Student: How does a nanobody grip a surface that mixes oily and aromatic side chains with charged ones? The target is odorant binding protein 3 from Tribolium.

Target sequence: MWSFVTLLFSFLVLASAQKKGKYWTTISECLTEHSMGVEDMKKFDLPAEKMSEEMLCFNKCFYDKLLITDENGEINTDNLMSIPLVNAIDASKHDDLVTCLKKVGKIEECDGVKKIEQCFVEFI

Starting nanobody: QVQLQESGGGLVQAGGSLRLSCAASGTIDGPYIEGWYRQAPGKQREWVAGINSEGETAYADFVKGRFTISRDNAKNTVFLQMNSLKPEDTAVYYCNRRYFLFLSAFSPWGKGTQVTVSS

In silico complex, binder last:
């Protein structure tokens, strides 16, 4: 009895995990690294100027793990189309986007991610 | 880009139910959270419920047990099932989709849908 229930529960958990989106591992890792739970994600509904350093560092965690920034904090533009959110920008503007991102330079502090966001906002 | 349209509001008696819909047009590749918010006259907009791109949900304490957020990915639509409605639930309800990589840039607000709960 319990063996069948345990096996069924394990299968349902595995099936649910297979439906997760491509960003789930990154989200979970960044939440864990910043001692945040799922309920803390509601805090991202604040205007950018009111976000805490912790929230900005969470965003930087995304950039780092998605390889938008390398381990030295420099923005990787070699494969622009693999960067999330690029599909929101008209292809005719992609060269200008790359130019903007290269001007950002090295991201050393968490609030530096605002400079990356400014590039994307300019070309939408 | 992504545009959101709320619907399903109306006038209902206390204890009744309504189901709100939030249809999104367009998509952006990136992780996001969708949420329902509400604003009563003279009050600030407050968060009601959220669902992330992985389907995990969270609720404000004042609606827990009464409201259920869900998403139909095929229709790019988020729902808010509201049961056991109270007069204090009267407000304009808004949906919003916030992408984690942008602090605010891709998160427009819609016009909202009025929910009025009579005693």
């Amino acid at each position: 009895m319990w063996s069948f229930v345990t096996l069924l529960f394990s299968f349902l958990v595995l099936a649910s995990a297979q439906k997760k989106g491509k960003y789930w591992t990154t989200i979970s890792e960044c939440l864990t690294e910043h001692s945040m739970g799922v309920e803390d994600m509601k805090k991202f509904d604040l205007p950018a100027e009111k976000m805490s350093e912790e929230m900005l560092c969470f965003n930087k965690c995304f950039y780092d793990k998605l390889l938008i920034t390398d381990e030295n904090g420099e923005i990787n533009t070699d494969n622009l189309m693999s960067i999330p959110l690029v599909n929101a920008i008209d292809a005719s503007k992609h060269d200008d986007l790359v130019t903007c991102l290269k001007k950002v330079g090295k991201i050393e502090e968490c609030d530096g991610v605002k400079k990356i966001e400014q590039c994307f906002v300019e070309f939408i | 880009q992504v545009q959101l349209q709320e619907s399903g509001g109306g006038l209902v008696q206390a204890g009744g139910s309504l189901r709100l819909s939030c249809a999104a047009s367009g998509t952006i590749d990136g992780p996001y959270i969708e949420g329902w918010y509400r604003q009563a006259p003279g009050k600030q907009r407050e968060w009601v419920a959220g669902i992330n791109s992985e389907g995990e949900t969270a609720y404000a304490d004042f609606v827990k047990g009464r409201f259920t957020i869900s998403r139909d990915n095929a229709k790019n639509t988020v729902f808010l099932q509201m049961n056991s409605l109270k007069p204090e639930d009267t407000a304009v309800y808004y949906c919003n989709r916030r992408y984690f990589l942008f602090l605010s840039a891709f998160s427009p607000w819609g016009k909202g849908t009025q929910v009025t709960v009579s005693s």

Tutor: It has to cover the nonpolar patches while giving buried polar groups partners. The structures and binding effects here are all computed, not measured. Numbering runs sequentially along each chain, without an antibody scheme. Substitutions are always in the binder, and each design is compared with the parent sequence, the best so far.

Student: What does p.Ala58Gly in CDR2 do?

Tutor: Predicted binding is essentially unchanged, so the parent stays. Ala58 has no steady contact, and glycine only grazes target Val38 and Glu39. In CDR1, binder Pro31 gains target Trp24, while binder Asp29 loses polar links to target Lys22, Tyr23 and Leu85.

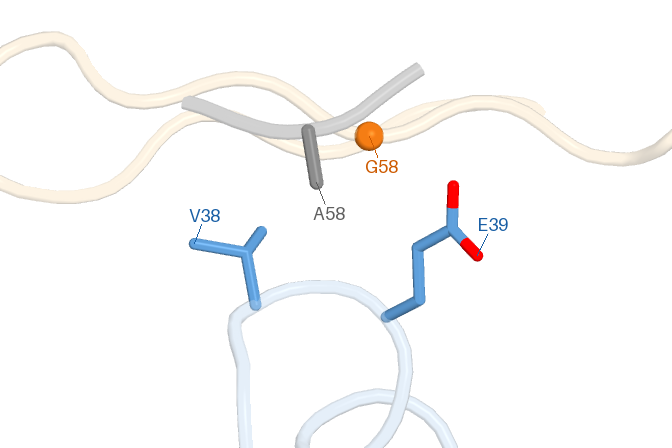
p.Ala58Gly beside target Val38 and Glu39, with the old side chain gray, the new one orange and target residues blue. Throughout, dashed lines are the polar contacts of just the one model drawn; the text follows the consensus of the predictions, so the two can differ.

Student: And p.Ile28Phe in CDR1 with p.Phe106Ser in CDR3?

Tutor: The predicted effect is negative. In the parent, Ile28 rests on target Leu85 and Ala88, and Phe106 on target Ala88 and Ile124. The variant has no reliable pose, so neither added bulk nor lost nonpolar surface can be singled out.

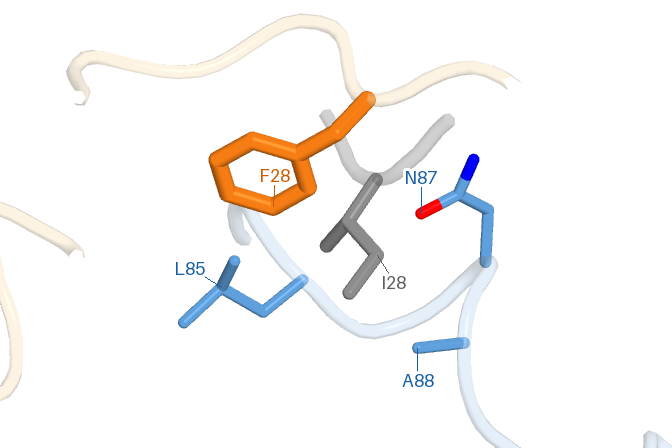
p.Ile28Phe overlaid on the parent's pose, near target Leu85, Asn87 and Ala88.

Student: What about p.Phe100Met in CDR3?

Tutor: The predicted effect is neutral, and the parent remains. Methionine keeps phenylalanine's contact with target Phe44 and adds Ile27, but loses the backbone hydrogen bond to target Asn59. An aromatic ring seems dispensable here.

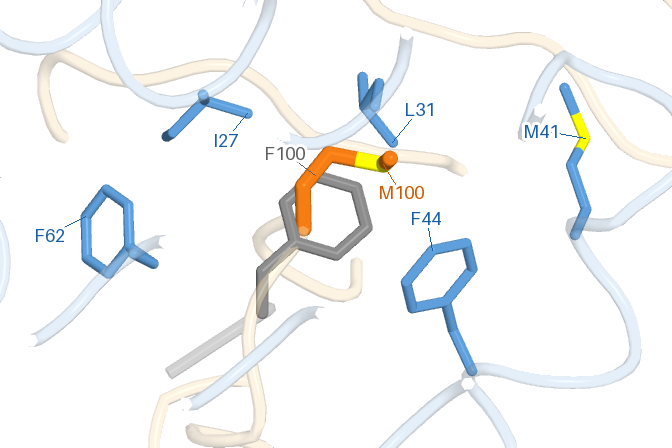
p.Phe100Met among target Ile27, Met41, Phe44 and Phe62.

Student: Suppose p.Phe100Leu comes with p.Phe102Leu, also in CDR3?

Tutor: That is expected to enhance affinity, and both carry forward. Leu100 retains target Phe44 and the Asn59 bond, and adds Phe62. Leu102 keeps target Leu85 but gives up Glu117 and Phe120. Smaller nonpolar side chains may seat the loop more comfortably, though neither substitution can take sole credit.

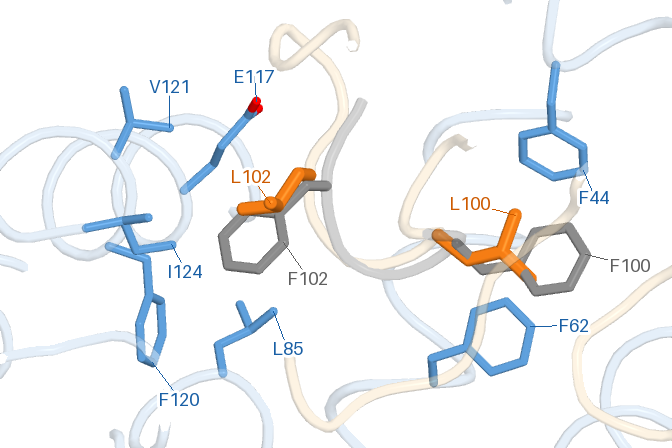
p.Phe100Leu and p.Phe102Leu with target Phe44, Phe62, Leu85, Glu117 and Phe120.

Student: How does p.Ile33Pro in CDR1 fare with p.Leu102Met?

Tutor: The pair is predicted to weaken binding greatly. The parent's Ile33 lies against target Met41 and Phe44, and its Leu102 against target Leu85. No dependable pose emerges for the variant. Proline could distort the backbone, but methionine may contribute too.

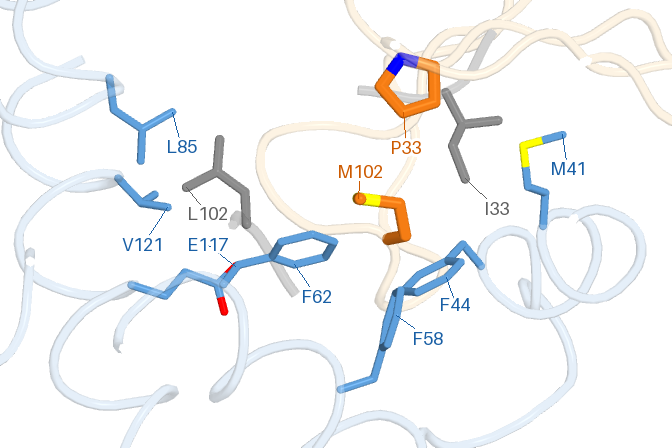
p.Ile33Pro and p.Leu102Met overlaid on the parent's pose, near target Met41, Phe44 and Leu85.

Student: What happens with p.Leu100Trp?

Tutor: It is expected to reduce affinity. Leucine fits against target Phe44 and Phe62 and bonds through its backbone to Asn59, whereas tryptophan's placement is uncertain. Since phenylalanine, methionine and leucine are accommodated, the double ring is probably too bulky.

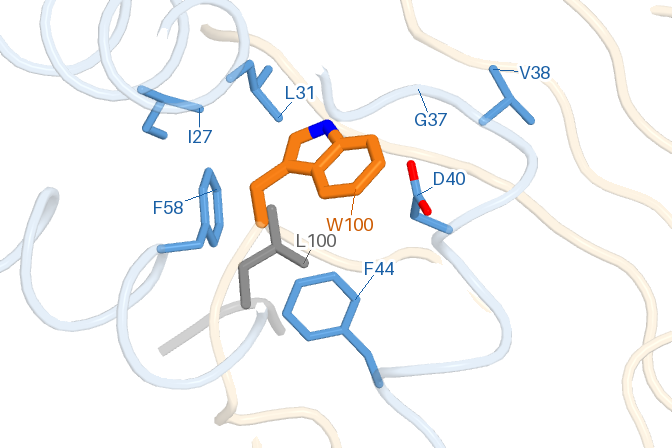
p.Leu100Trp with target Ile27, Leu31, Val38 and Phe44.

Student: And p.Leu101Pro, next along CDR3?

Tutor: Its predicted effect is negative. Leu101 nestles among target Phe62, Tyr63, Ile68, Pro84 and Leu85, with a backbone hydrogen bond to Tyr63. Proline touches only target Tyr23 and Phe62, the pose moves, and binder Asp29 loses polar links. The short, rigid ring probably cannot fill leucine's place.

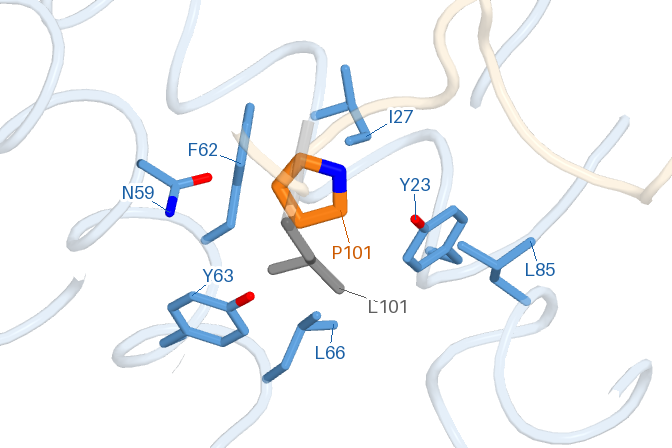
p.Leu101Pro with target Tyr23, Phe62, Tyr63 and Leu85.

Student: What of p.Gly30Phe in CDR1 with p.Asn52Leu in CDR2?

Tutor: Predicted affinity stays about level, so neither is kept. Phe30 trades glycine's backbone hydrogen bond to target Tyr23 for packing against Tyr23, Phe62 and Leu85. Position 52 moves from target Met41 to Trp24 and Val38. The binder shifts and its Asp29 loses polar links, perhaps offsetting the new packing.

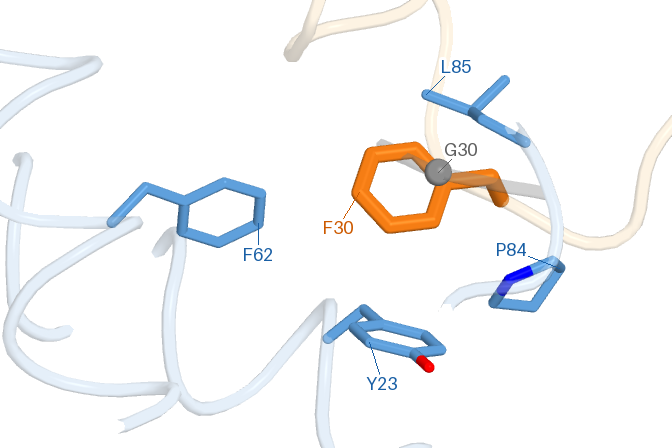
p.Gly30Phe with target Tyr23, Phe62, Pro84 and Leu85.

Student: How about p.Gly55Phe in CDR2 with p.Ala105Gly in CDR3?

Tutor: The predicted effect is strongly negative. Gly55 has no consistent contact, while Ala105 bonds through its backbone to target Glu117. The variant cannot be placed reliably. Removing one glycine might strain a turn and adding another might loosen CDR3, but the contacts cannot settle it.

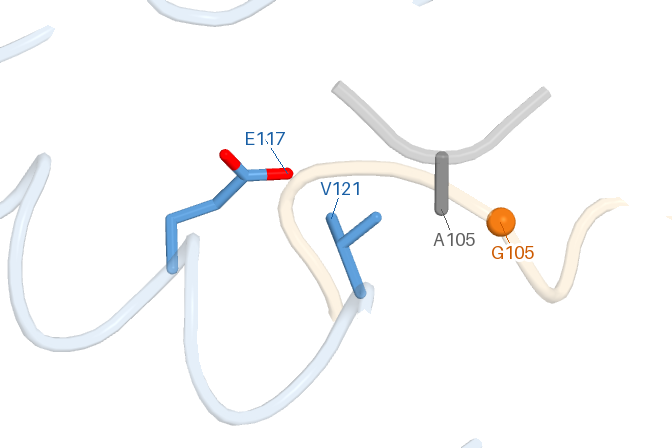
p.Ala105Gly beside target Glu117 and Val121.

Student: And p.Ala58Gly with p.Leu100Val?

Tutor: Together they are expected to reduce affinity sharply. In this parent, Ala58 touches target Val38, and Leu100 meets target Phe44 and Phe62. The new pose is uncertain. Gly58 was neutral earlier, so short, beta-branched valine is the likelier cause, though it is not isolated.

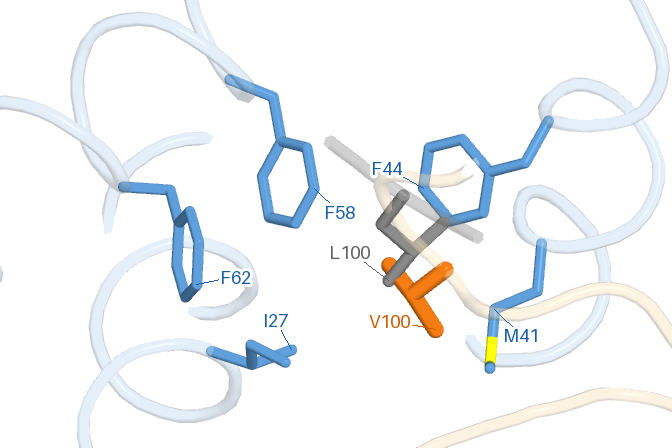
p.Leu100Val among target Ile27, Met41, Phe44 and Phe62.

Student: What does p.Asn52Leu do alone?

Tutor: It is predicted to strengthen binding and joins the parent sequence. Asparagine touches only target Met41, while leucine also reaches Ile27 and Val38. A hydrocarbon plausibly suits this oily patch better than an amide, even though binder Tyr37 loses its hydrogen bond to target Asp45. Phe30 may have masked this benefit earlier.

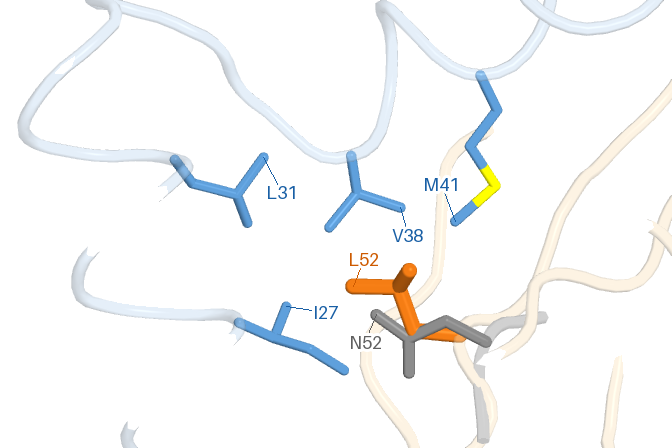
p.Asn52Leu with target Ile27, Leu31, Val38 and Met41.

Student: What about two tyrosines, p.Leu101Tyr and p.Ala105Tyr?

Tutor: The predicted effect is negative. Tyr101 keeps target Phe62, Leu66, Leu85 and the Tyr63 hydrogen bond, but loses leucine's packing against Tyr63, Ile68 and Pro84. Tyr105 loses alanine's backbone bond to target Glu117 and merely brushes Val121. Either ring could be a poor fit.

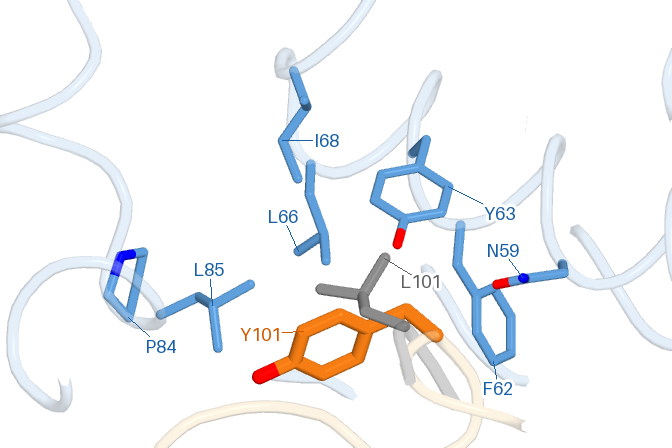
p.Leu101Tyr among target Phe62, Tyr63, Leu66, Ile68, Pro84 and Leu85.

Student: And p.Leu102Lys?

Tutor: Lysine is expected to reduce affinity. It leaves leucine's partners, target Leu85 and Glu117, for Phe120, Val121 and a hydrogen bond to the Ile124 backbone. It forms no salt bridge with Glu117, so a charge in these largely nonpolar surroundings may cost more than it returns.

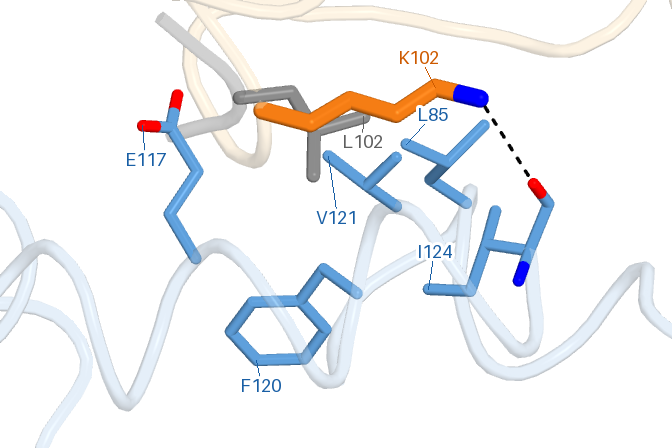
p.Leu102Lys with target Leu85, Glu117, Phe120, Val121 and Ile124.

Student: How do p.Ala58Pro and p.Leu102Thr fare?

Tutor: They are predicted to weaken binding substantially. Position 58 swaps target Val38 and Glu39 for Trp24. Thr102 keeps target Glu117 and gains Phe120 and Val121, but loses Leu85, as does binder Ile28. Uncovering Leu85 may matter, as may proline's backbone constraint.

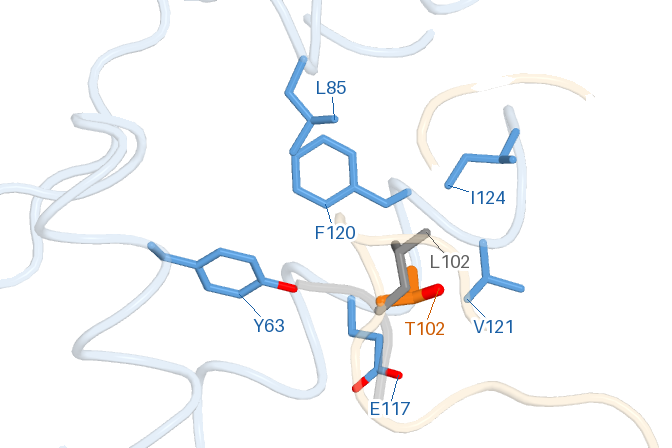
p.Leu102Thr with target Leu85, Glu117, Phe120 and Val121.

Student: What about p.Ile28Leu?

Tutor: Predicted binding barely moves, and Ile28 stays. Leucine retains target Leu85 and Ile124 but loses Ala88, and some backbone hydrogen bonds elsewhere drop out. Either isomer appears to serve this nonpolar edge.

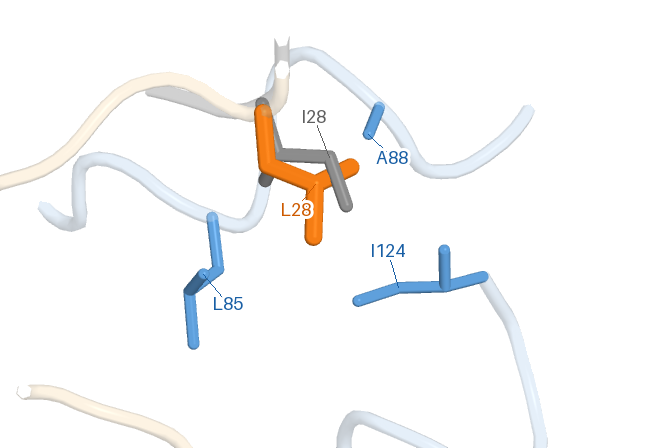
p.Ile28Leu beside target Leu85, Ala88 and Ile124.

Student: And p.Glu54Asp in CDR2 with p.Ala58Gly?

Tutor: Here the predicted effect is negative. Glu54 bonds to the backbone of target Gly21 and lies against Gly21, Tyr23, Trp24 and Ile27, whereas aspartate keeps only Trp24. Gly58 loses alanine's packing on target Val38 and Glu39, just skimming Glu39 and Lys42. Aspartate may be too short, though the pairing leaves that open.

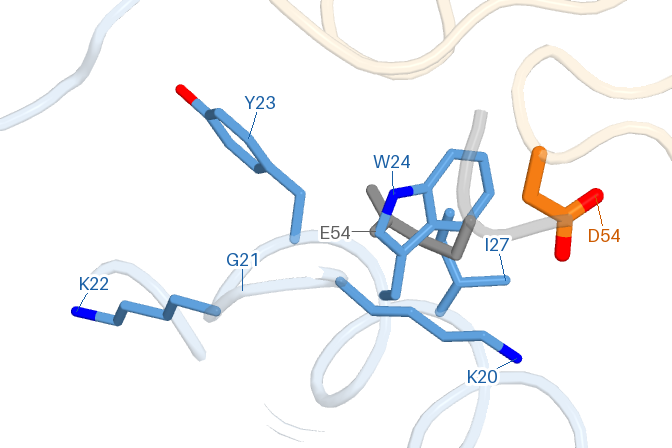
p.Glu54Asp with target Gly21, Tyr23, Trp24 and Ile27.

Student: What if p.Ile33Val accompanies p.Ala58Gly?

Tutor: The predicted effect is positive, and both enter the parent sequence. Valine keeps isoleucine's contact with target Met41, while glycine only brushes target Val38 and Glu39. Binder Tyr37 gains a hydrogen bond and binder Arg98 a salt bridge, both with target Asp45, although binder Ala105 loses its bond to target Glu117. Trimming may let this face settle closer, but neither substitution is isolated on this parent.

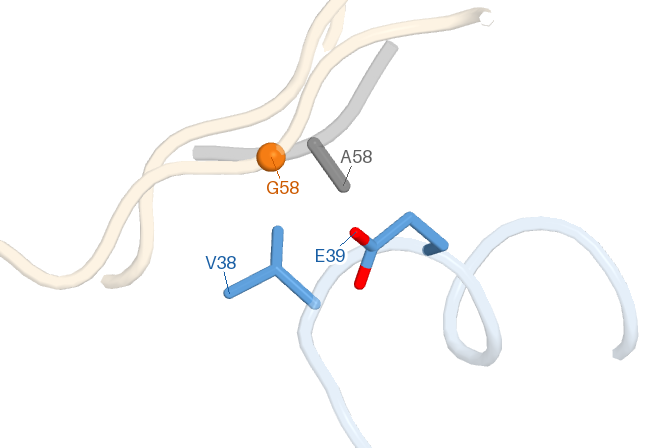
p.Ala58Gly next to target Val38 and Glu39.

Student: And p.Leu100Trp with p.Phe106Leu?

Tutor: That design is expected to reduce affinity greatly. Trp100 keeps target Phe62 and adds Ile27, but loses the backbone bond to Asn59. Leu106 leaves target Ile124 and hardly reaches Asp45. Binder Asp29 loses links to target Lys22, Tyr23 and Asn87. Tryptophan crowding would fit its earlier result, though Leu106 may add to the loss.

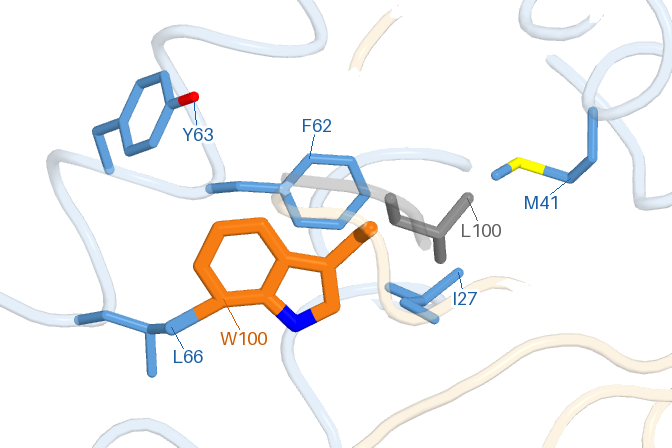
p.Leu100Trp with target Ile27, Met41, Phe62 and Tyr63.

Student: Which design comes out best overall?

Tutor: The one carrying p.Ile33Val, p.Asn52Leu, p.Ala58Gly, p.Phe100Leu and p.Phe102Leu. It is predicted to bind far more strongly than the start, with a confidently modelled interface.

Final sequence: QVQLQESGGGLVQAGGSLRLSCAASGTIDGPYVEGWYRQAPGKQREWVAGILSEGETGYADFVKGRFTISRDNAKNTVFLQMNSLKPEDTAVYYCNRRYLLLLSAFSPWGKGTQVTVSS

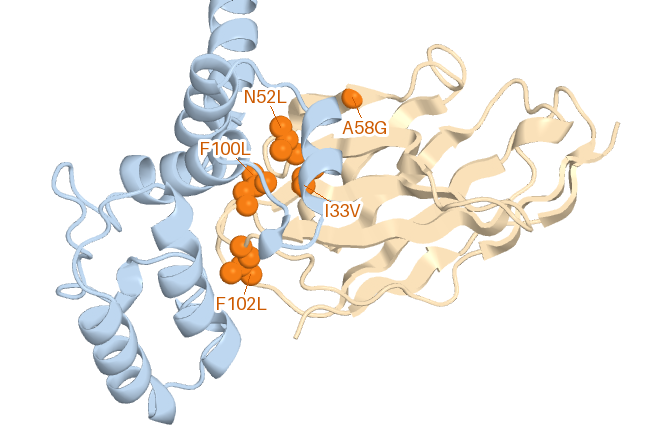
The final complex, with the target pale blue, the binder pale orange and side chains differing from the start as orange spheres.

Student: So what does this target want from a binder?

Tutor: The predictions favor medium-sized nonpolar side chains. In CDR3, that means Leu100 against target Phe62, Leu101 among target Phe62, Tyr63, Leu66 and Ile68, and Leu102 on target Leu85. Binder Leu103, never varied, lies against target Ala48, Met51 and Leu56. Elsewhere they favor Leu52 on target Ile27 and Val38, isoleucine or leucine at 28, and the small pair Val33 and Gly58.

The modelled polar anchors are binder Asp29 with target Lys22 and Tyr23, binder Glu54 with the target's Gly21 backbone, binder Tyr37 and Arg98 with target Asp45, and the CDR3 backbone with target Asn59, Tyr63 and Glu117.

The predictions argue against tryptophan at binder position 100, proline at 101 and lysine at 102. With less certainty, because these come only in pairs, they also discourage proline at 33 or 58, valine at 100, aspartate at 54, and replacing Ala105 or Phe106.